# Side-chain swaps in a minibinder against a GNAT family acetyltransferase

The target is a GNAT family acetyltransferase from Bacillota, possibly a single domain of the protein.

Target sequence: MEDIMIRRFKVEDAKEGSALIKRTLYEVNSKDYEDRFLEDSSIQLSENDLIERAEKNNYYICEENEKIVGIGGIGSYCGKEDEAYIMSVFVLPEYIGKGIGRNIVETLEKDEYALRGNRIEVASSITAVGFYKEMGYRFKNNDSRLNEVEQNYRMEKFLK

Starting binder sequence: MEEVTEEHIEQFRRAARRVVRLLRKYAMQHPDEESYMLEDFAEEGMMSMLEYFKEKASGDDKGGRGISLAEFQKYLQIIEQFAELILELFEDEH

Predicted complex (target, then binder):
Amino acid sequence: MEDIMIRRFKVEDAKEGSALIKRTLYEVNSKDYEDRFLEDSSIQLSENDLIERAEKNNYYICEENEKIVGIGGIGSYCGKEDEAYIMSVFVLPEYIGKGIGRNIVETLEKDEYALRGNRIEVASSITAVGFYKEMGYRFKNNDSRLNEVEQNYRMEKFLK
Amino acid sequence: MEEVTEEHIEQFRRAARRVVRLLRKYAMQHPDEESYMLEDFAEEGMMSMLEYFKEKASGDDKGGRGISLAEFQKYLQIIEQFAELILELFEDEH
């Protein structure tokens, strides 16, 4: 059994977390996205942006032997008290397929933001659609069309 | 007249995405009903405009005219200016 621990994000994690996101964007998401999209997304999830996001939302990191191997966050969907939004779920490329992404999302689904309501939404990358389907998410409003502006899919899961 | 190409459509997509992402960031910093409404309205509008320009650039509309590059670039400029106006909202924060 791997020694895997999921805990709340701390400001000290921001540099390693941002580096993880950038690596995964360019090494994994690059098969589905052009360089301009990857660059824009890595800037949007920089060290300072992660700190700001974690102040407003509940972010978690996944560690293996004190190395950050995954990250994910959850907050309110558009400020609504009964709907949640999963954000920034990434796993290091060499750790994909080891259940880390599942462990992170399952942790997010037990967070106070998820438990206080009955619906969780995520903006899934093209790359991650299959993963979220396996986690029990389905296309929002049965709409499987790509959001051409954001180049993502809006997916949702009802807890009840 | 020059025609709208795939690269021009990608320029519009990137500009539209920038607007939506800036408004989302603003709403995160100023979580109120109006900021969320503005984000939703802009996202829906940008998606509709992108779809419209993709159809006009494809030339499949035999009953209507396509869109010239000059006409397209005017609207691209408007969207790029909108992004700059949104950025000014961040600069006015103290």

Every structure and effect on binding described here is a computed prediction, not a measurement.

## 1. R17→Q and M28→L

The first step makes the swaps R17→Q and M28→L in the binder's first helix, and the variant ranks lower than the starting design, which remains the reference. R17 lies against target F37, V149 and E150, forms a salt bridge with D40, and hydrogen-bonds to Q151 and the V149 backbone. The shorter, neutral glutamine makes only a hydrogen bond to E150. M28 spans target E52, R53 and K56, whereas leucine reaches just R53. Lost reach at either position could explain the drop.

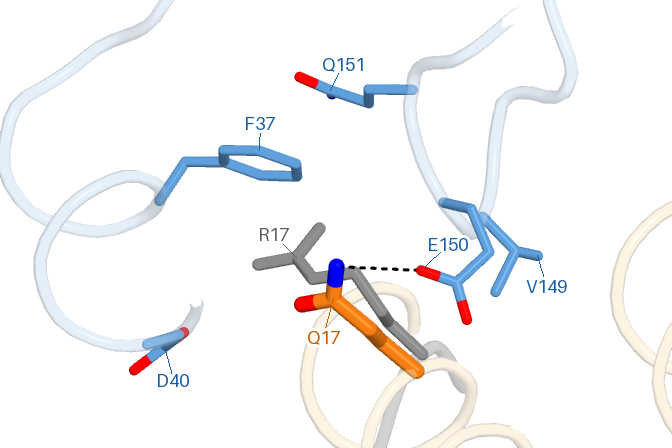
R17→Q beside target F37, D40, V149, E150 and Q151, with the old side chain gray, the new one orange and target residues blue. Each close-up shows one of several predicted models, with close polar atoms joined by dashes; the text goes by what most predictions agree on, which may be fewer bonds.

## 2. E10→P and R17→K

With E10→P and R17→K in the first helix, computed binding goes down sharply, and neither swap is kept. The model cannot place this variant reliably, so its contacts are unknown. Proline removes a likely repulsion from target E34 but tends to disrupt helices. Lysine retains the charge of R17 without its broad hydrogen-bonding group. Either could be responsible.

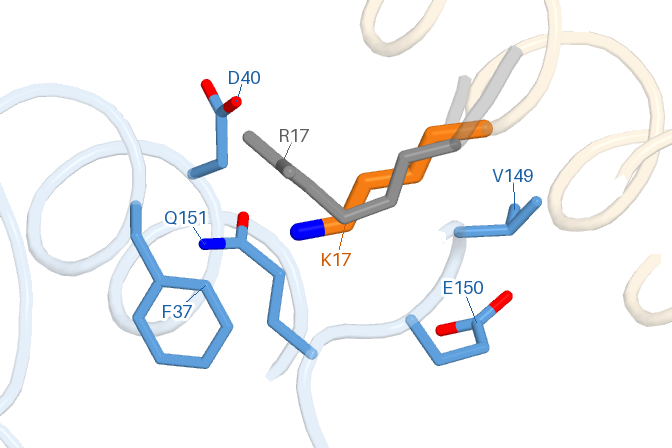
R17→K with target F37, D40, V149, E150 and Q151.

## 3. A16→L and R24→N

The first-helix swaps A16→L and R24→N leave the ranking about level, and the reference stands. Leucine rests on target V149, as alanine does. Asparagine gives up the salt bridge from R24 to target E150 and only grazes R53, but it also removes a positive charge near target R154. Attraction and repulsion may roughly cancel here, or one swap may offset the other.

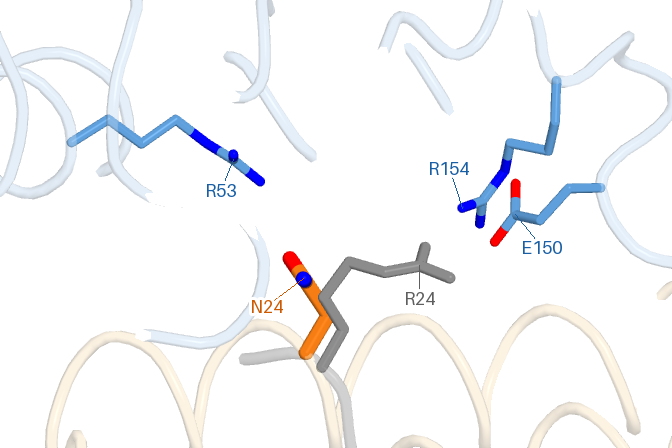
R24→N with target R53, E150 and R154.

## 4. E10→D and K25→S

The predicted effect of E10→D with K25→S, both in the first helix, is strongly negative, so the pair is discarded. No dependable bound structure emerges. Serine cannot reproduce the salt bridge from K25 to target D49, while aspartate keeps the negative charge of E10 and suits a helix less well. The step does not separate these possible costs.

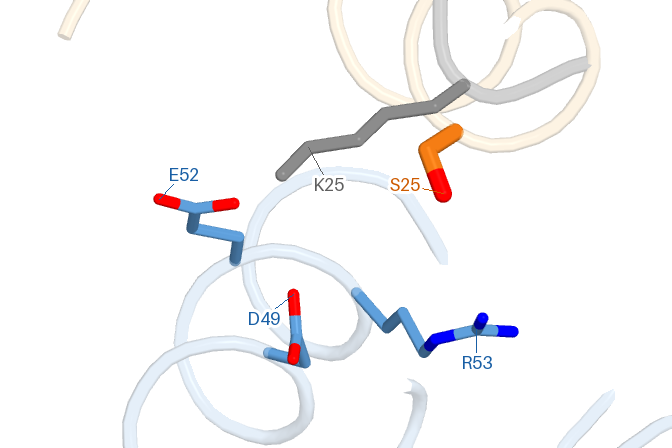
K25→S with target D49, E52 and R53.

## 5. R24→Q and L50→G

Combining R24→Q in the first helix with L50→G in the second makes the binder far less likely to bind, by the model, and the reference is unchanged. The variant's placement is too uncertain for contacts to be read. In the reference, L50 sits against target E148 and V149; glycine removes that nonpolar surface and can loosen the helix. Since step 3 tolerates losing R24 and its bridge to target E150, glycine is the likelier cause, though it is not tested alone.

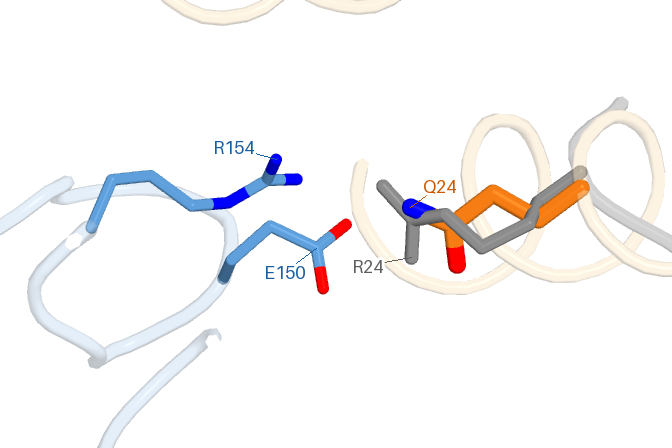
R24→Q with target E150 and R154.

## 6. Y36→H

On its own, Y36→H in the second helix is computed to be unfavorable, and tyrosine stays. Its ring covers C78 and G79 in a target loop. Histidine still touches C78 and adds a hydrogen bond to its backbone, but leaves G79, and binder M28 loses contact with target E52. Broad aromatic coverage of this loop appears to be worth more than the added polar bond.

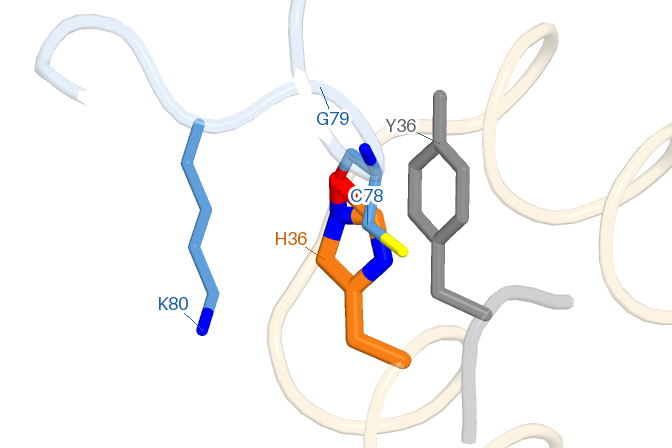
Y36→H with target C78, G79 and K80.

## 7. K25→H and Y36→Q

The variant carrying K25→H in the first helix and Y36→Q in the second ranks far lower and is set aside. It has no trustworthy position on the target. Mostly neutral histidine is a poor substitute for lysine opposite target D49, and glutamine has no ring to lay over target C78 and G79. The result agrees with steps 4 and 6, without showing which loss matters more.

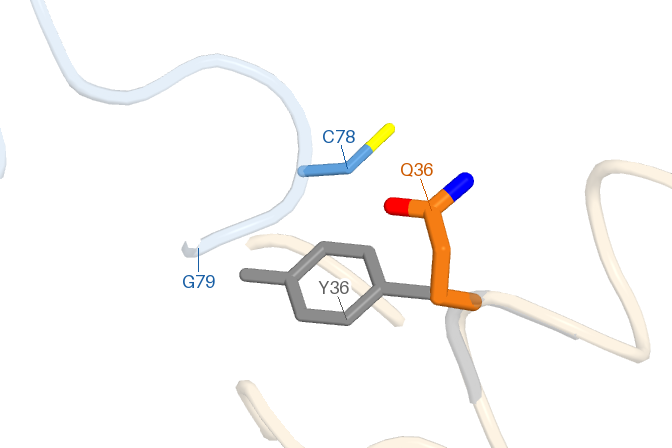
Y36→Q with target C78 and G79, the variant overlaid on the earlier design's pose.

## 8. R21→Y

With R21→Y alone in the first helix, computed binding goes up, and this variant becomes the reference. Arginine leans on target Q44 and pairs with E150. Tyrosine preserves the Q44 contact and hydrogen-bonds to target D49 instead.

Other binder residues adjust. R17 gives up its bonds to target D40 and Q151, takes over the salt bridge to E150 and hydrogen-bonds to S41, while E10 settles against target R36. A rigid ring with a polar tip seems to fit well between Q44 and D49, although the rearrangement may also contribute.

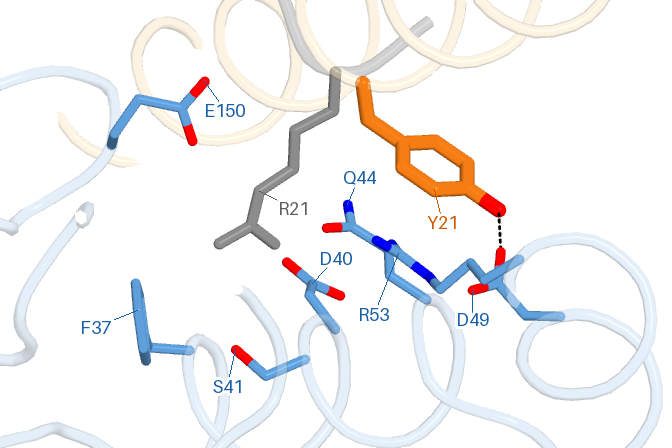
R21→Y with target F37, D40, S41, Q44, D49, R53 and E150.

## 9. R13→K

The single swap R13→K in the first helix has a negative predicted effect and is not carried forward. R13 forms a salt bridge with target E148, hydrogen-bonds to its backbone and lies along V149 and Q151. Lysine retains only the salt bridge. Binder V20 gains contact with target E150, but R17 loses its bridge there and L50 comes away from V149. Charge alone thus seems insufficient, and arginine's flat, hydrogen-bonding end probably matters.

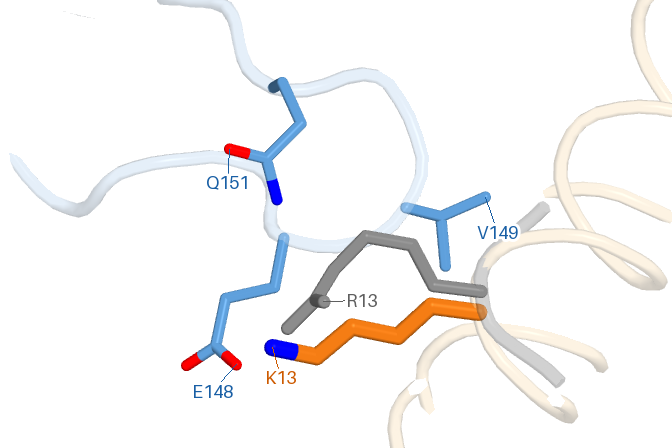
R13→K with target E148, V149 and Q151.

## 10. R13→H

R13→H, at the same position, sends computed binding far down, so arginine remains. The model finds no convincing arrangement of the complex. Histidine is shorter and usually uncharged, so it plausibly forfeits both the fit against the target's E148–Q151 loop and the attraction that lysine preserves.

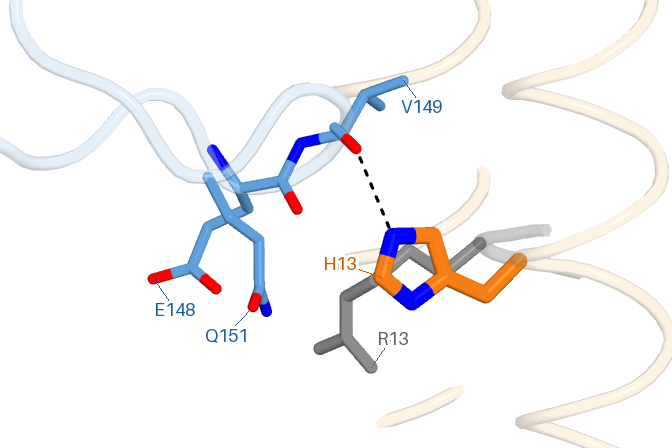
R13→H with target E148, V149 and Q151.

## 11. Q29→R and M47→V

Together, Q29→R in the first helix and M47→V in the second are computed to be favorable, and both enter the reference. Q29 now only brushes target K56, whereas arginine lies against target E52 and forms a salt bridge with it. Valine keeps methionine's nonpolar contact with target V149 but no longer reaches N147. The new charge pair is an appealing explanation, yet the gain cannot be assigned to either swap.

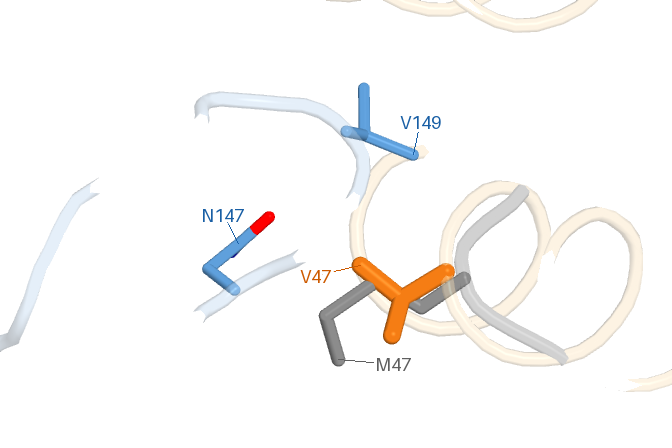
M47→V with target N147 and V149.

## 12. R17→N and E43→F

R17→N in the first helix and E43→F in the second yield a design that is less likely to bind, by the model, and both are dropped. Asparagine trades the contacts of R17 with target F37, S41 and E150 for a hydrogen bond to Q44. Phenylalanine rests on target N147 and E150 and ends the likely repulsion from E150, but sacrifices the hydrogen bond to N147 and the salt bridge to R154. Binder R13 also loses its bonds to target E148. The new contacts apparently do not compensate for these losses.

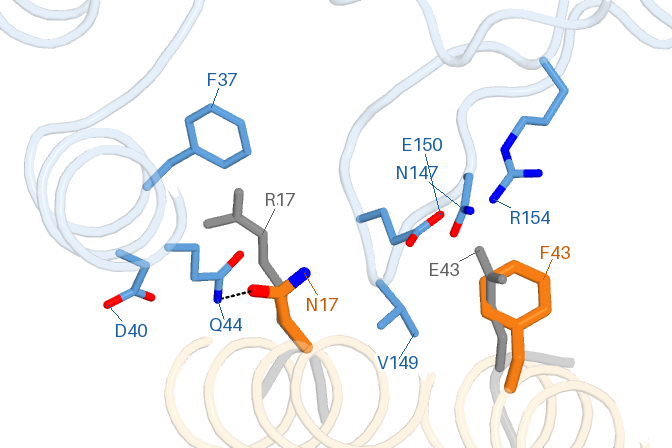
R17→N and E43→F with target F37, D40, Q44, N147, V149, E150 and R154.

## 13. R18→M and E39→L

After R18→M in the first helix and E39→L in the second, the design ranks higher and takes over as the reference. Neither position touches the target consistently, before or after. Elsewhere, binder R13 and R17 lose their salt bridges to target E148 and E150, and binder E43 loses its hydrogen bond to N147. The contacts do not explain the gain; an effect on the binder's own helices is possible.

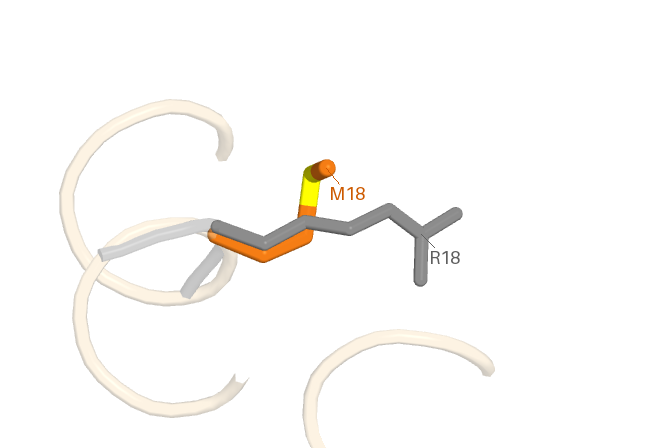
R18→M, with no target residue near enough to draw.

## 14. R14→H and M46→A

The pair R14→H, in the first helix, and M46→A, in the second, is computed to be unfavorable, leaving the reference in place. Histidine still touches target R36 and avoids arginine's like-charge repulsion there, but the salt bridge to target D40 becomes a hydrogen bond. Position 46 only skims target V149 with either side chain. Nearby bonds reshuffle, and binder R17 picks up a bridge to D40. The cost may lie in the weakened charge at position 14 or in lost packing within the binder.

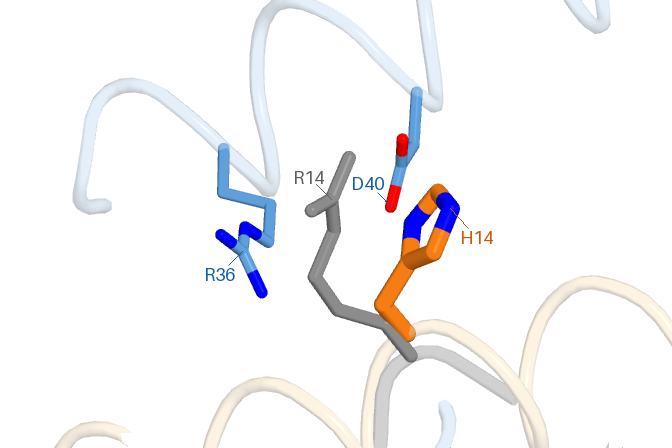
R14→H with target R36 and D40.

## 15. E7→N and L50→I

Computed binding is essentially unchanged by E7→N in the first helix with L50→I in the second, and neither is adopted. Asparagine loses the salt bridge from E7 to target R36, suggesting that this bridge is dispensable. Isoleucine covers target E148 and V149 as leucine does. Set beside the glycine of step 5, this suggests that position 50 needs nonpolar bulk more than an exact shape.

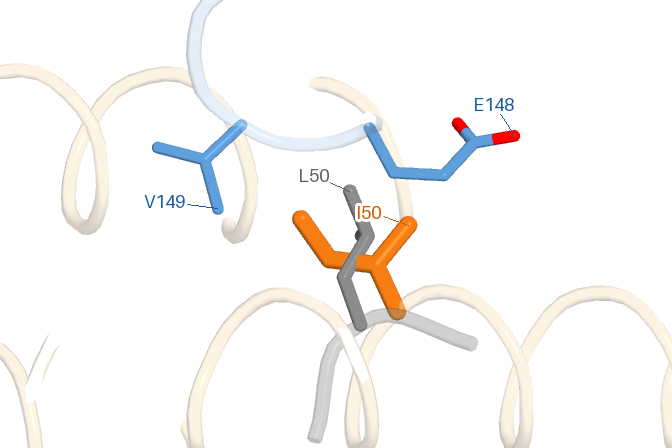
L50→I with target E148 and V149.

## 16. Y21→N and R29→V

For the first-helix swaps Y21→N and R29→V, the predicted effect is large and negative, and the reference holds. Asparagine loses tyrosine's hydrogen bond to target D49 and scarcely reaches Q44 or E150. Valine loses the packing and salt bridge with target E52 and only grazes K56; binder M28 also leaves E52. Both side chains seem too short to engage this target helix, though their separate costs are unknown.

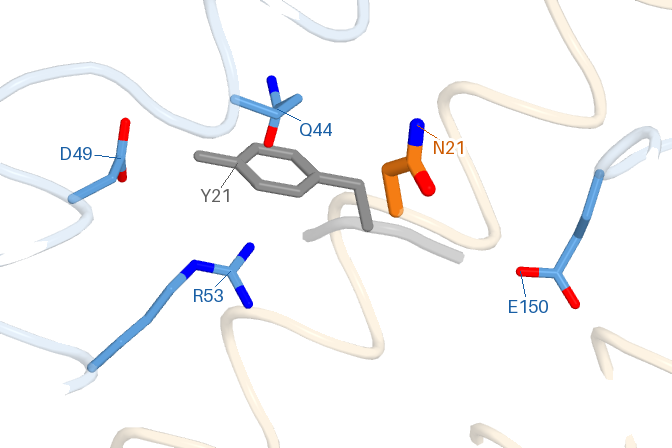
Y21→N with target Q44, D49, R53 and E150.

## 17. E6→K

With E6→K near the start of the first helix, the design ranks about the same, and the reference is retained. Neither side chain makes a lasting contact with the target, which probably explains why reversing the charge matters little. Binder R17 loses its hydrogen bond to the backbone of target F37 without an evident penalty.

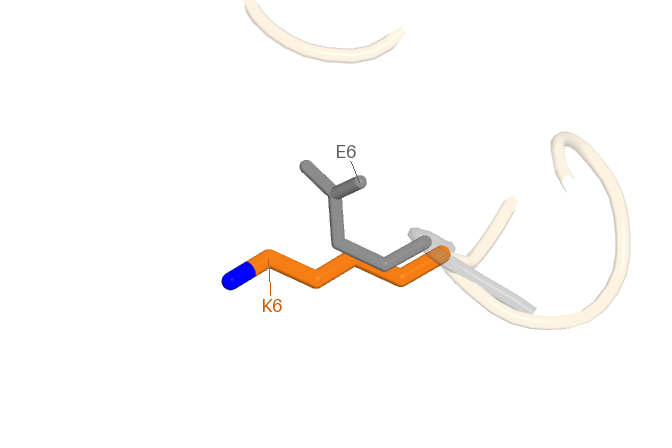
E6→K, with no target residue close enough to show.

## The resulting design and the target's preferences

The best design is the reference from step 13, carrying R18→M, R21→Y, Q29→R, E39→L and M47→V. It ranks far higher than the starting design, and its interface is predicted with confidence.

Final binder sequence: MEEVTEEHIEQFRRAARMVVYLLRKYAMRHPDEESYMLLDFAEEGMVSMLEYFKEKASGDDKGGRGISLAEFQKYLQIIEQFAELILELFEDEH

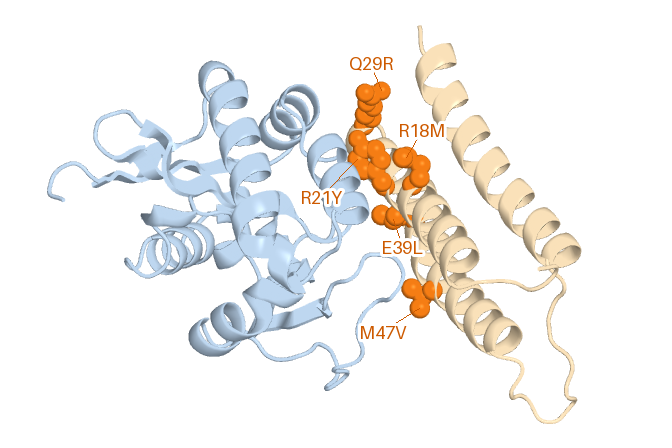
The whole final complex, with the target pale blue, the binder pale orange and the side chains that differ from the start as orange spheres.

The predictions favor a first helix with long, polar or charged side chains and a second helix that covers the target's loops. Single swaps give the clearest evidence: arginine at binder position 13 against the target's E148–Q151 loop, tyrosine at 21 between target Q44 and D49, and tyrosine at 36 over target C78 and G79.

Paired swaps give more tentative support to binder R14 opposite target D40, R17 at F37 and S41, K25 near D49, R29 against E52, and E43 opposite R154. They also favor the long M28 across target E52, R53 and K56, and nonpolar side chains around target V149, with valine at binder position 47 and leucine or isoleucine at 50. M18 and L39 are favored as a pair, for reasons the interface does not reveal, while binder positions 6, 7, 16 and 24 appear more tolerant.

The predictions disfavor lysine or histidine at binder position 13, histidine at 36, and variants that shorten the other main contact residues or put proline or glycine into the helices. They do not consistently reward extra salt bridges, and seem to prefer side chains that combine suitable charge or polarity with a close fit to the target.